Changing a nanobody against ribosome maturation factor RimM

The starting design is a nanobody that lays all three CDR loops and part of its framework against RimM from Gammaproteobacteria. Every structure and binding outcome here is a computer prediction, with nothing measured.

Target sequence: MSAEEYLSVGQISGVFGIKGWVKVFSYTDPRENILAYSPWCLRKNDQIREFKVLAGRRQGAAVVAELEDLDDRDAAMALMGSEILIRRQQLPEPADGEYYWTDLIGLRVVNQAAMELGVVDHLLETGANDVVVVSDGQQERLIPFLMGQTILKVDTEKGCILVDWDADF

Starting nanobody: QVQLVETGGGLVQPGGSLKLSCAASGSHFNNYKYGWYRQAPGKQRELVATMNVLYKIYSEDSVKGRFTISRDNAKNTVYLQMNSLKPEDTAVYYCNAVNVFRREGAYWGQGTQVTVSS

The two are predicted to dock like this:
Amino acid sequence: MSAEEYLSVGQISGVFGIKGWVKVFSYTDPRENILAYSPWCLRKNDQIREFKVLAGRRQGAAVVAELEDLDDRDAAMALMGSEILIRRQQLPEPADGEYYWTDLIGLRVVNQAAMELGVVDHLLETGANDVVVVSDGQQERLIPFLMGQTILKVDTEKGCILVDWDADF
Amino acid sequence: QVQLVETGGGLVQPGGSLKLSCAASGSHFNNYKYGWYRQAPGKQRELVATMNVLYKIYSEDSVKGRFTISRDNAKNTVYLQMNSLKPEDTAVYYCNAVNVFRREGAYWGQGTQVTVSS
């Protein structure tokens, strides 16, 4: 039973209703993203039990979920305090042209004139698109993350992003 | 939430070796991508090596074959083994962590000085 194989995404914090639904405290942002990581491996007292997530939704400040083979309140109560784990391999590989935003942090950003614009410090989520915040230690540049427009190539092996962006912007 | 403390820096002769440690405190060590960065005086902070949550490693070309990032999940610690050190490796070395499930920005340590000189 190796901690290396699991990621912690939440904790069972309560029961919901009489049909075995559970309340969860989610560590994901947004909170309901935890529902996309089926199956859950629930750890309690050094024992792990695997449950398929059948349904769920945000319920006020909490998330509620229906788990396979969990259909009565007493069974759900027995899971109180369980850590909600997923296996590392449950994280999907991005499609071509898509990137985990965490894989962009720290990449060097260069433009078509081979000018170094800085390093990706973080991303801002907007209503229309993500924006990469690029810092050179003196100023920040906000570059929209638009593949094929402002972002010409992301080279994770060379650790750089090629952009169509003037250094003076 | 995680706090990072780097140790293992120091003065070393060219060709020497150092092993940097980044102790992470807080919860959910496994949920983070970890990286090592360095900054020499008057220069931009630059990426040295990273390891994501799937254990995929990136290393900057100038350090490939010489520097190795690793982690010990039982000790909540990330390492940078630095071999064949050169004067141009002189810098403050920083560890960072980025949560894979939350967009809360990067966490940074305070840095540890590595000086390579005769």

Residues are numbered sequentially along each chain, without an antibody scheme. CDR1 lies against target Tyr6, Ser8, Tyr27 and Thr102, while CDR2 meets target Arg88, Leu91 and Glu157 to Gly159. In CDR3, Phe101 sits among largely hydrophobic target residues, including Leu7, Val9 and Tyr37, and Arg103 forms salt bridges with target Glu125 and Asp130. Each round alters the current lead, initially this design, and is compared with it.

Round 1. What do Asn30→Ser, Lys33→Arg, Leu54→Tyr and Arg103→Ser do together?

Result: The variant is expected to be a much weaker binder, and has no reliable pose. In the lead, Asn30 and Lys33 hydrogen-bond to the target backbone, Leu54 rests on target Arg88 and Leu91, and Arg103 pairs with acidic side chains. Serine cannot replace those salt bridges, but no single change can be blamed.

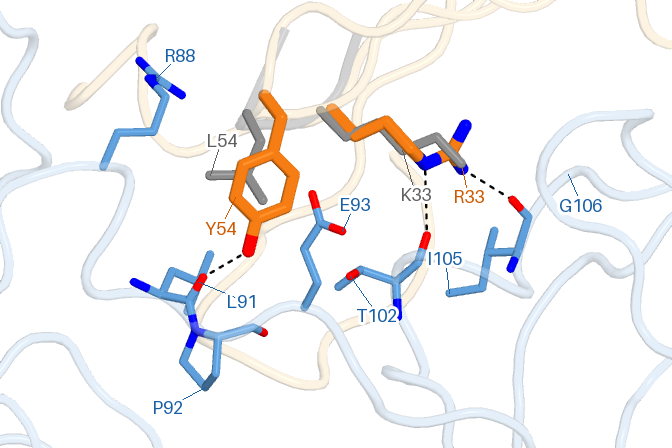
Lys33→Arg and Leu54→Tyr near target Arg88, Leu91 and Thr102, with old side chains gray, new ones orange and target residues blue. Here and below, any dashes link polar atoms that lie close in one sampled model; the discussion ignores those that don't recur across predictions.

Round 2. How does the lead respond to Asn52→Gln, Tyr58→Asn, Val98→Ala and Arg103→Gly?

Result: The modelled interaction gets far weaker, leaving no dependable pose. Asn52 only grazes target Asp103, but Tyr58 covers target Glu157 to Gly159, and Val98 and Arg103 both touch target Trp101. Shrinking these better-placed side chains may remove too much packing.

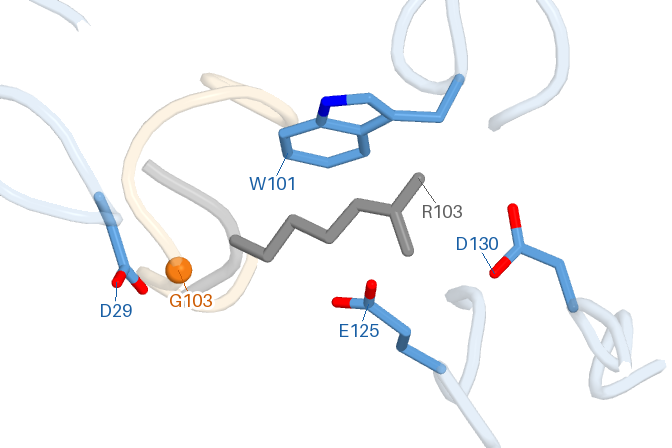
Arg103→Gly near target Trp101, Glu125 and Asp130, with the variant laid onto the earlier pose.

Round 3. What follows from Tyr58→Phe, Val98→Arg, Arg102→Leu and Arg103→Asn?

Result: This design ranks far worse and cannot be placed with confidence. Position 58 keeps its ring, but a long, charged side chain replaces Val98 beside target Trp101 and Ile105. Leucine also cannot supply Arg102's hydrogen bond to the backbone of target Tyr27, nor asparagine Arg103's charge. Any of these could contribute.

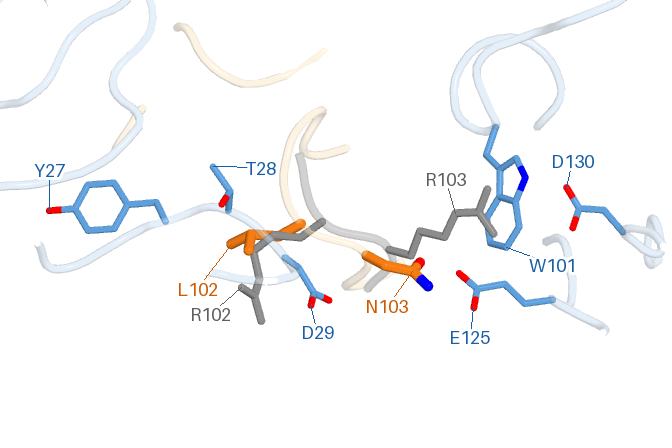
Arg102→Leu and Arg103→Asn near target Tyr27, Asp29, Glu125 and Asp130.

Round 4. How do His28→Tyr, Val98→Ile, Asn99→Pro and Arg103→Gly fare?

Result: The set is predicted to diminish binding sharply, with no trustworthy pose. A larger ring replaces His28 against target Ser8 and Tyr27. Asn99 hardly meets the target, but proline there and glycine at 103 could reshape CDR3, masking any effect of Ile98.

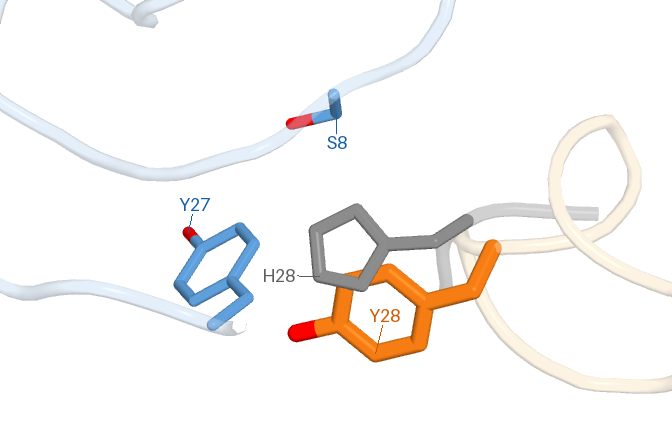
His28→Tyr beside target Ser8 and Tyr27, with the variant laid onto the earlier pose.

Round 5. What happens with Val53→Asp and Arg103→Phe?

Result: A much weaker binder is expected, and its placement is uncertain. Val53 hydrogen-bonds to target Arg88 through its backbone, so aspartate need not add anything there. Phenylalanine puts an uncharged ring where Arg103 meets target Glu125 and Asp130. Every round so far replaces Arg103, though never alone.

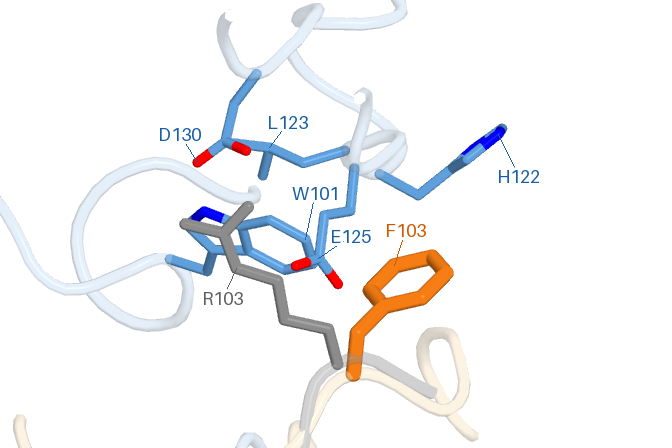
Arg103→Phe near target Trp101, Glu125 and Asp130.

Round 6. What is the effect of Lys33→Arg and Val98→Ile?

Result: The pair is predicted to boost binding and is carried forward. In CDR1, Arg33 keeps lysine's hydrogen bond to the backbone of target Thr102 and adds one to that of Ile105, plausibly because its broad tip offers more donors. Ile98 brings slightly more hydrophobic bulk to the same target Trp101, Thr102 and Ile105. Binder Asn52 now bonds to target Asp103, Leu54 trades target Arg88 for Tyr100, and framework Tyr37 leaves target Gly106. The two changes share the credit.

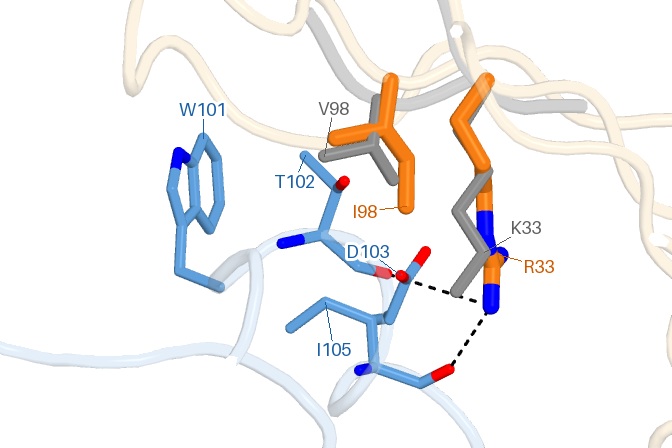
Val98→Ile and Lys33→Arg beside target Trp101, Thr102, Asp103 and Ile105.

Round 7. Where do Leu54→Met and Phe101→Val leave the design?

Result: It ranks about the same, so the current lead stays. Met54 lies on target Arg88 and Gln89 instead of Leu91 and Tyr100. Val101 only skims the patch that phenylalanine fills, and the backbone hydrogen bond to target Asp29 goes. New bonds from binder Asn30 and Tyr37 may compensate, but the contacts do not fully explain the tie.

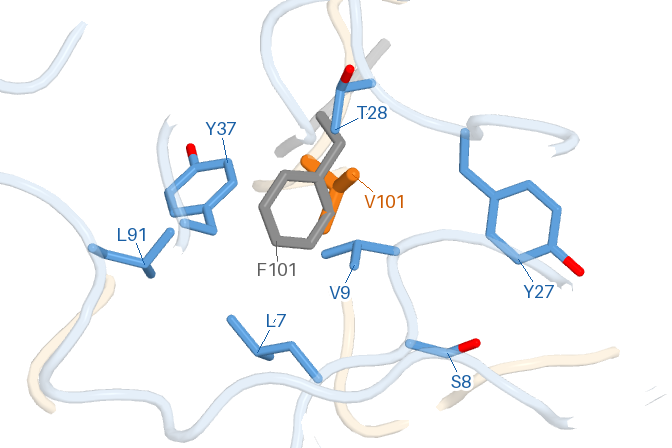
Phe101→Val among target Leu7, Val9, Thr28, Tyr37 and Leu91.

Round 8. What comes of Asn52→Lys and Phe101→Trp?

Result: The modelled interaction weakens greatly, and no convincing pose emerges. Lysine could complement target Asp103, yet may be too long to replace Asn52's hydrogen bond. Tryptophan may likewise overfill Phe101's site by target Val9 and Tyr37.

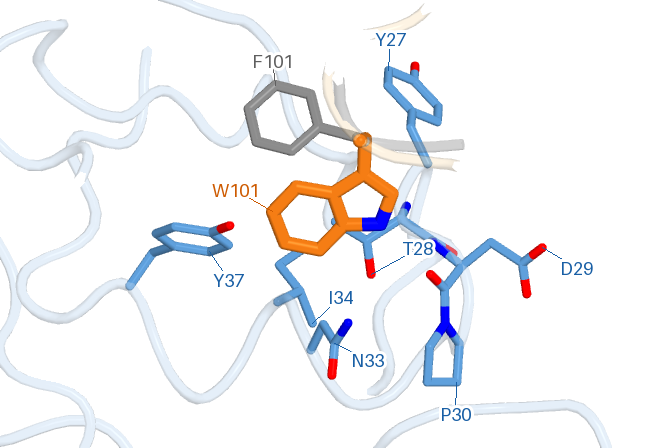
Phe101→Trp near target Thr28, Asp29 and Tyr37, with the variant laid onto the earlier pose.

Round 9. How do Tyr55→Val, Val100→Lys, Arg102→Phe and Arg103→Phe compare with the current lead?

Result: They rank far worse, without a reliable pose. The replacements cannot make Tyr55's hydrogen bond to target Arg88, Arg102's to target Tyr27, or Arg103's salt bridges. Lysine also adds charge where Val100 rests on target Tyr100. The combined mismatch is a likely cause.

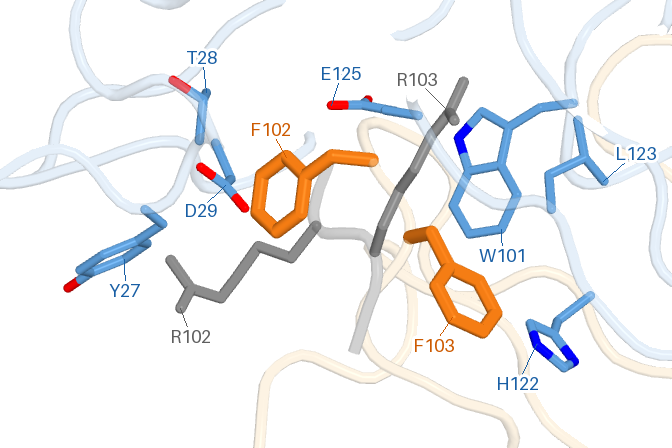
Arg102→Phe and Arg103→Phe near target Tyr27, Asp29, Trp101 and Glu125, with the variant laid onto the earlier pose.

Round 10. What do Asn31→Ser and Leu54→Phe bring?

Result: This variant is expected to be a stronger binder and becomes the current lead. Ser31 gives up asparagine's hydrogen bond to the backbone of target Ser8. In CDR2, Phe54 keeps leucine's contacts with target Leu91 and Tyr100 and also reaches Glu93, while binder Arg102 gains packing against target Thr28. The ring's broader surface is a plausible source of the gain, though it is not tested alone.

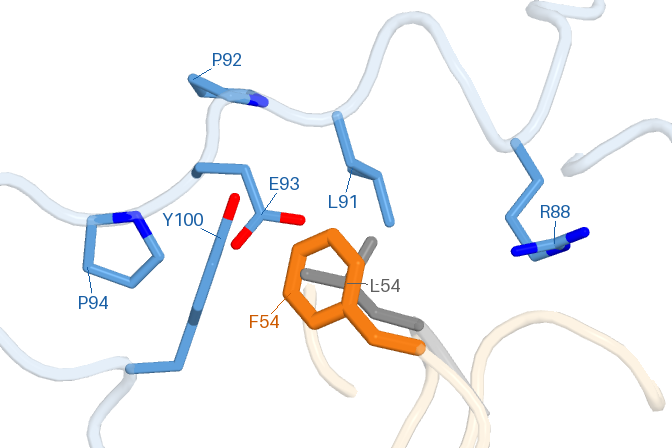
Leu54→Phe beside target Leu91, Glu93 and Tyr100.

Round 11. What happens with Ser31→Asn, Lys56→Arg, Arg103→Ala and Glu104→Arg?

Result: The modelled interaction gets stronger, and all these changes are kept. Asn31 restores the bond to target Ser8, while position 56 has no lasting contact before or after. Ala103 still touches target Trp101 but loses the salt bridges to Glu125 and Asp130. Arg104, unlike the glutamate it replaces, reaches target Asp29 and forms a salt bridge. Arg103 is therefore dispensable in this setting, perhaps because CDR3 retains a positive anchor next door.

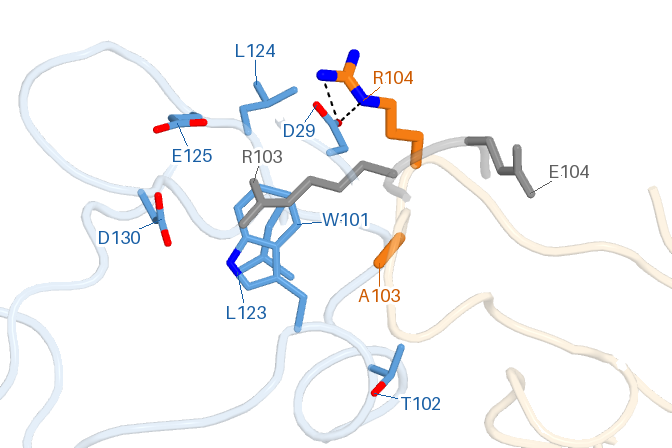
Arg103→Ala and Glu104→Arg near target Asp29, Trp101, Glu125 and Asp130.

Round 12. How does the lead take His28→Asn and Arg102→Gly?

Result: Predicted binding is greatly diminished. Asn28 stays against target Tyr27 and gains a hydrogen bond to Ser8. Gly102, however, loses arginine's bond to the backbone of target Thr28 and most contact with Asp29, and binder Ala103 leaves target Trp101. A loosened CDR3 seems the likelier explanation.

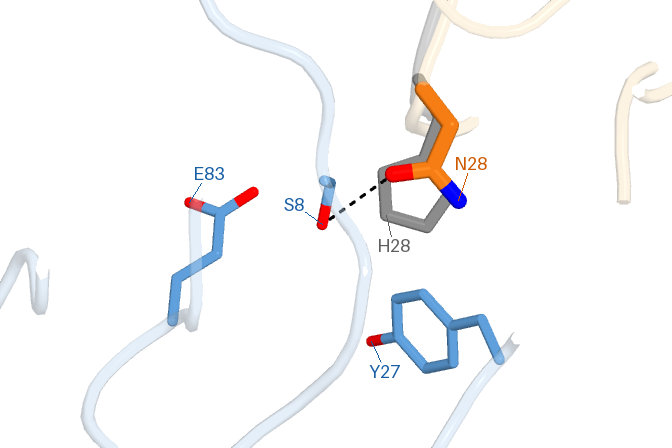
His28→Asn beside target Ser8, Tyr27 and Glu83.

Round 13. What do Asn52→His, Phe54→Leu, Asn99→Leu and Arg104→Phe produce?

Result: The design ranks far worse, and its pose is unresolved. Asn99 has little contact to lose, but the other changes disturb Asn52's bond to target Asp103, Phe54's packing and Arg104's salt bridge to target Asp29. With Ala103 in place, losing that charge may be especially costly.

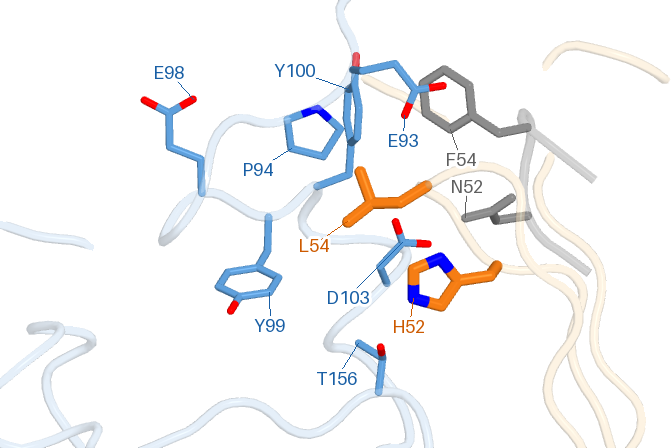
Phe54→Leu and Asn52→His near target Glu93, Tyr100 and Asp103, with the variant laid onto the earlier pose.

Round 14. What is the outcome of His28→Trp and Phe54→Leu?

Result: A far weaker binder is expected. The pose shifts, with Trp28 leaving target Tyr27 to lie against Tyr6, Ser8, Arg43 and Leu85. Leu54 no longer reaches target Glu93, and binder Leu47 and Tyr58 lose packing. Since earlier leads accommodate Leu54, the bulky tryptophan may be what displaces the nanobody.

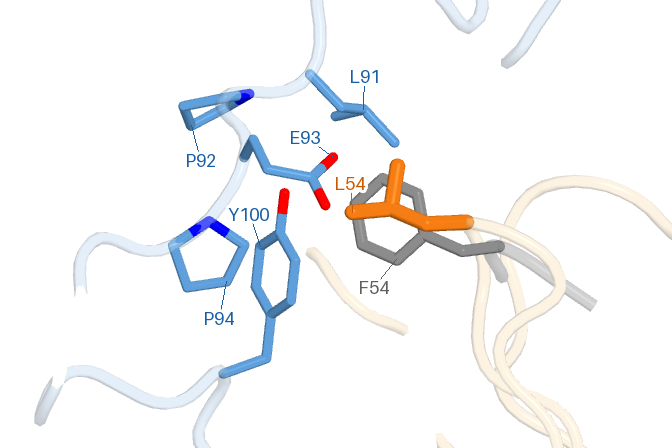
Phe54→Leu beside target Leu91, Glu93 and Tyr100.

Round 15. How do Tyr58→His and Ala103→Tyr turn out?

Result: The modelled interaction gets much weaker as the pose shifts. His58 does not maintain tyrosine's contact with target Glu157 to Gly159, and Tyr103, despite its size, only brushes target Trp101. Binder Arg33, Phe54 and Tyr55 also lose packing. Either a smaller, more polar ring at 58 or crowding at 103 could be responsible.

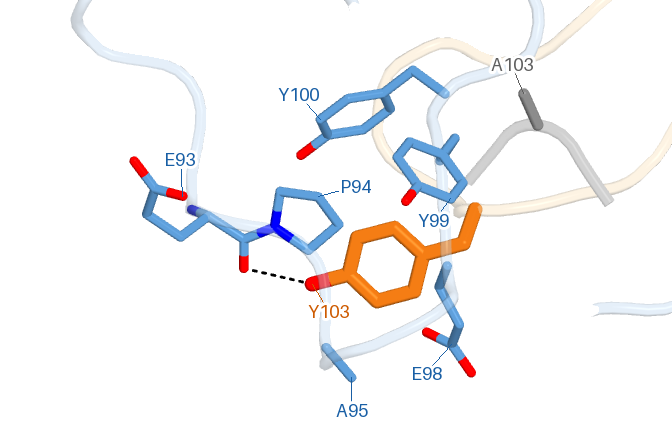
Ala103→Tyr with target Glu93, Tyr99 and Tyr100, with the old binder laid onto the new pose.

The best design overall comes from round 11. It carries Lys33→Arg, Leu54→Phe, Lys56→Arg, Val98→Ile, Arg103→Ala and Glu104→Arg, ranks far better than the start, and has a confidently predicted interface.

Final nanobody: QVQLVETGGGLVQPGGSLKLSCAASGSHFNNYRYGWYRQAPGKQRELVATMNVFYRIYSEDSVKGRFTISRDNAKNTVYLQMNSLKPEDTAVYYCNAINVFRARGAYWGQGTQVTVSS

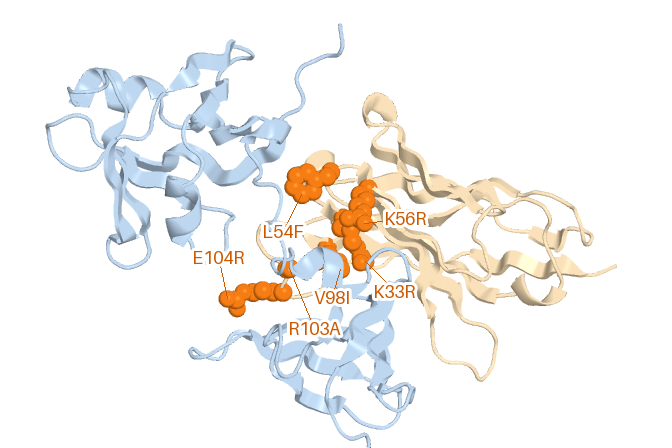
The whole final complex, with the target pale blue, the binder pale orange and side chains that differ from the start as orange spheres.

What does this target want from a binder? The predictions favor hydrogen-bond donors facing its exposed backbone: Asn30 and Asn31 at target Tyr6 and Ser8, Arg33 at target Thr102 and Ile105, and Arg102 at target Thr28. They also favor positive charge at 104 beside target Asp29, a short polar residue at 52 for target Asp103, and tyrosine at 55 for target Glu5 and Arg88.

For packing, they favor Phe54 against target Leu91 and Tyr100, Tyr58 over target Glu157 to Gly159, and a branched hydrophobic residue at 98 against target Ile105. Phe101 fills the hydrophobic patch, although a variant with valine there holds level. Alanine suffices at 103 when Arg104 is present.

The predictions discourage larger rings at 28 and 101, aromatic residues at 103, replacing Arg102 or Tyr58, and leaving both 103 and 104 without positive charge. Because every change is tested alongside others, these preferences remain inferences from combinations.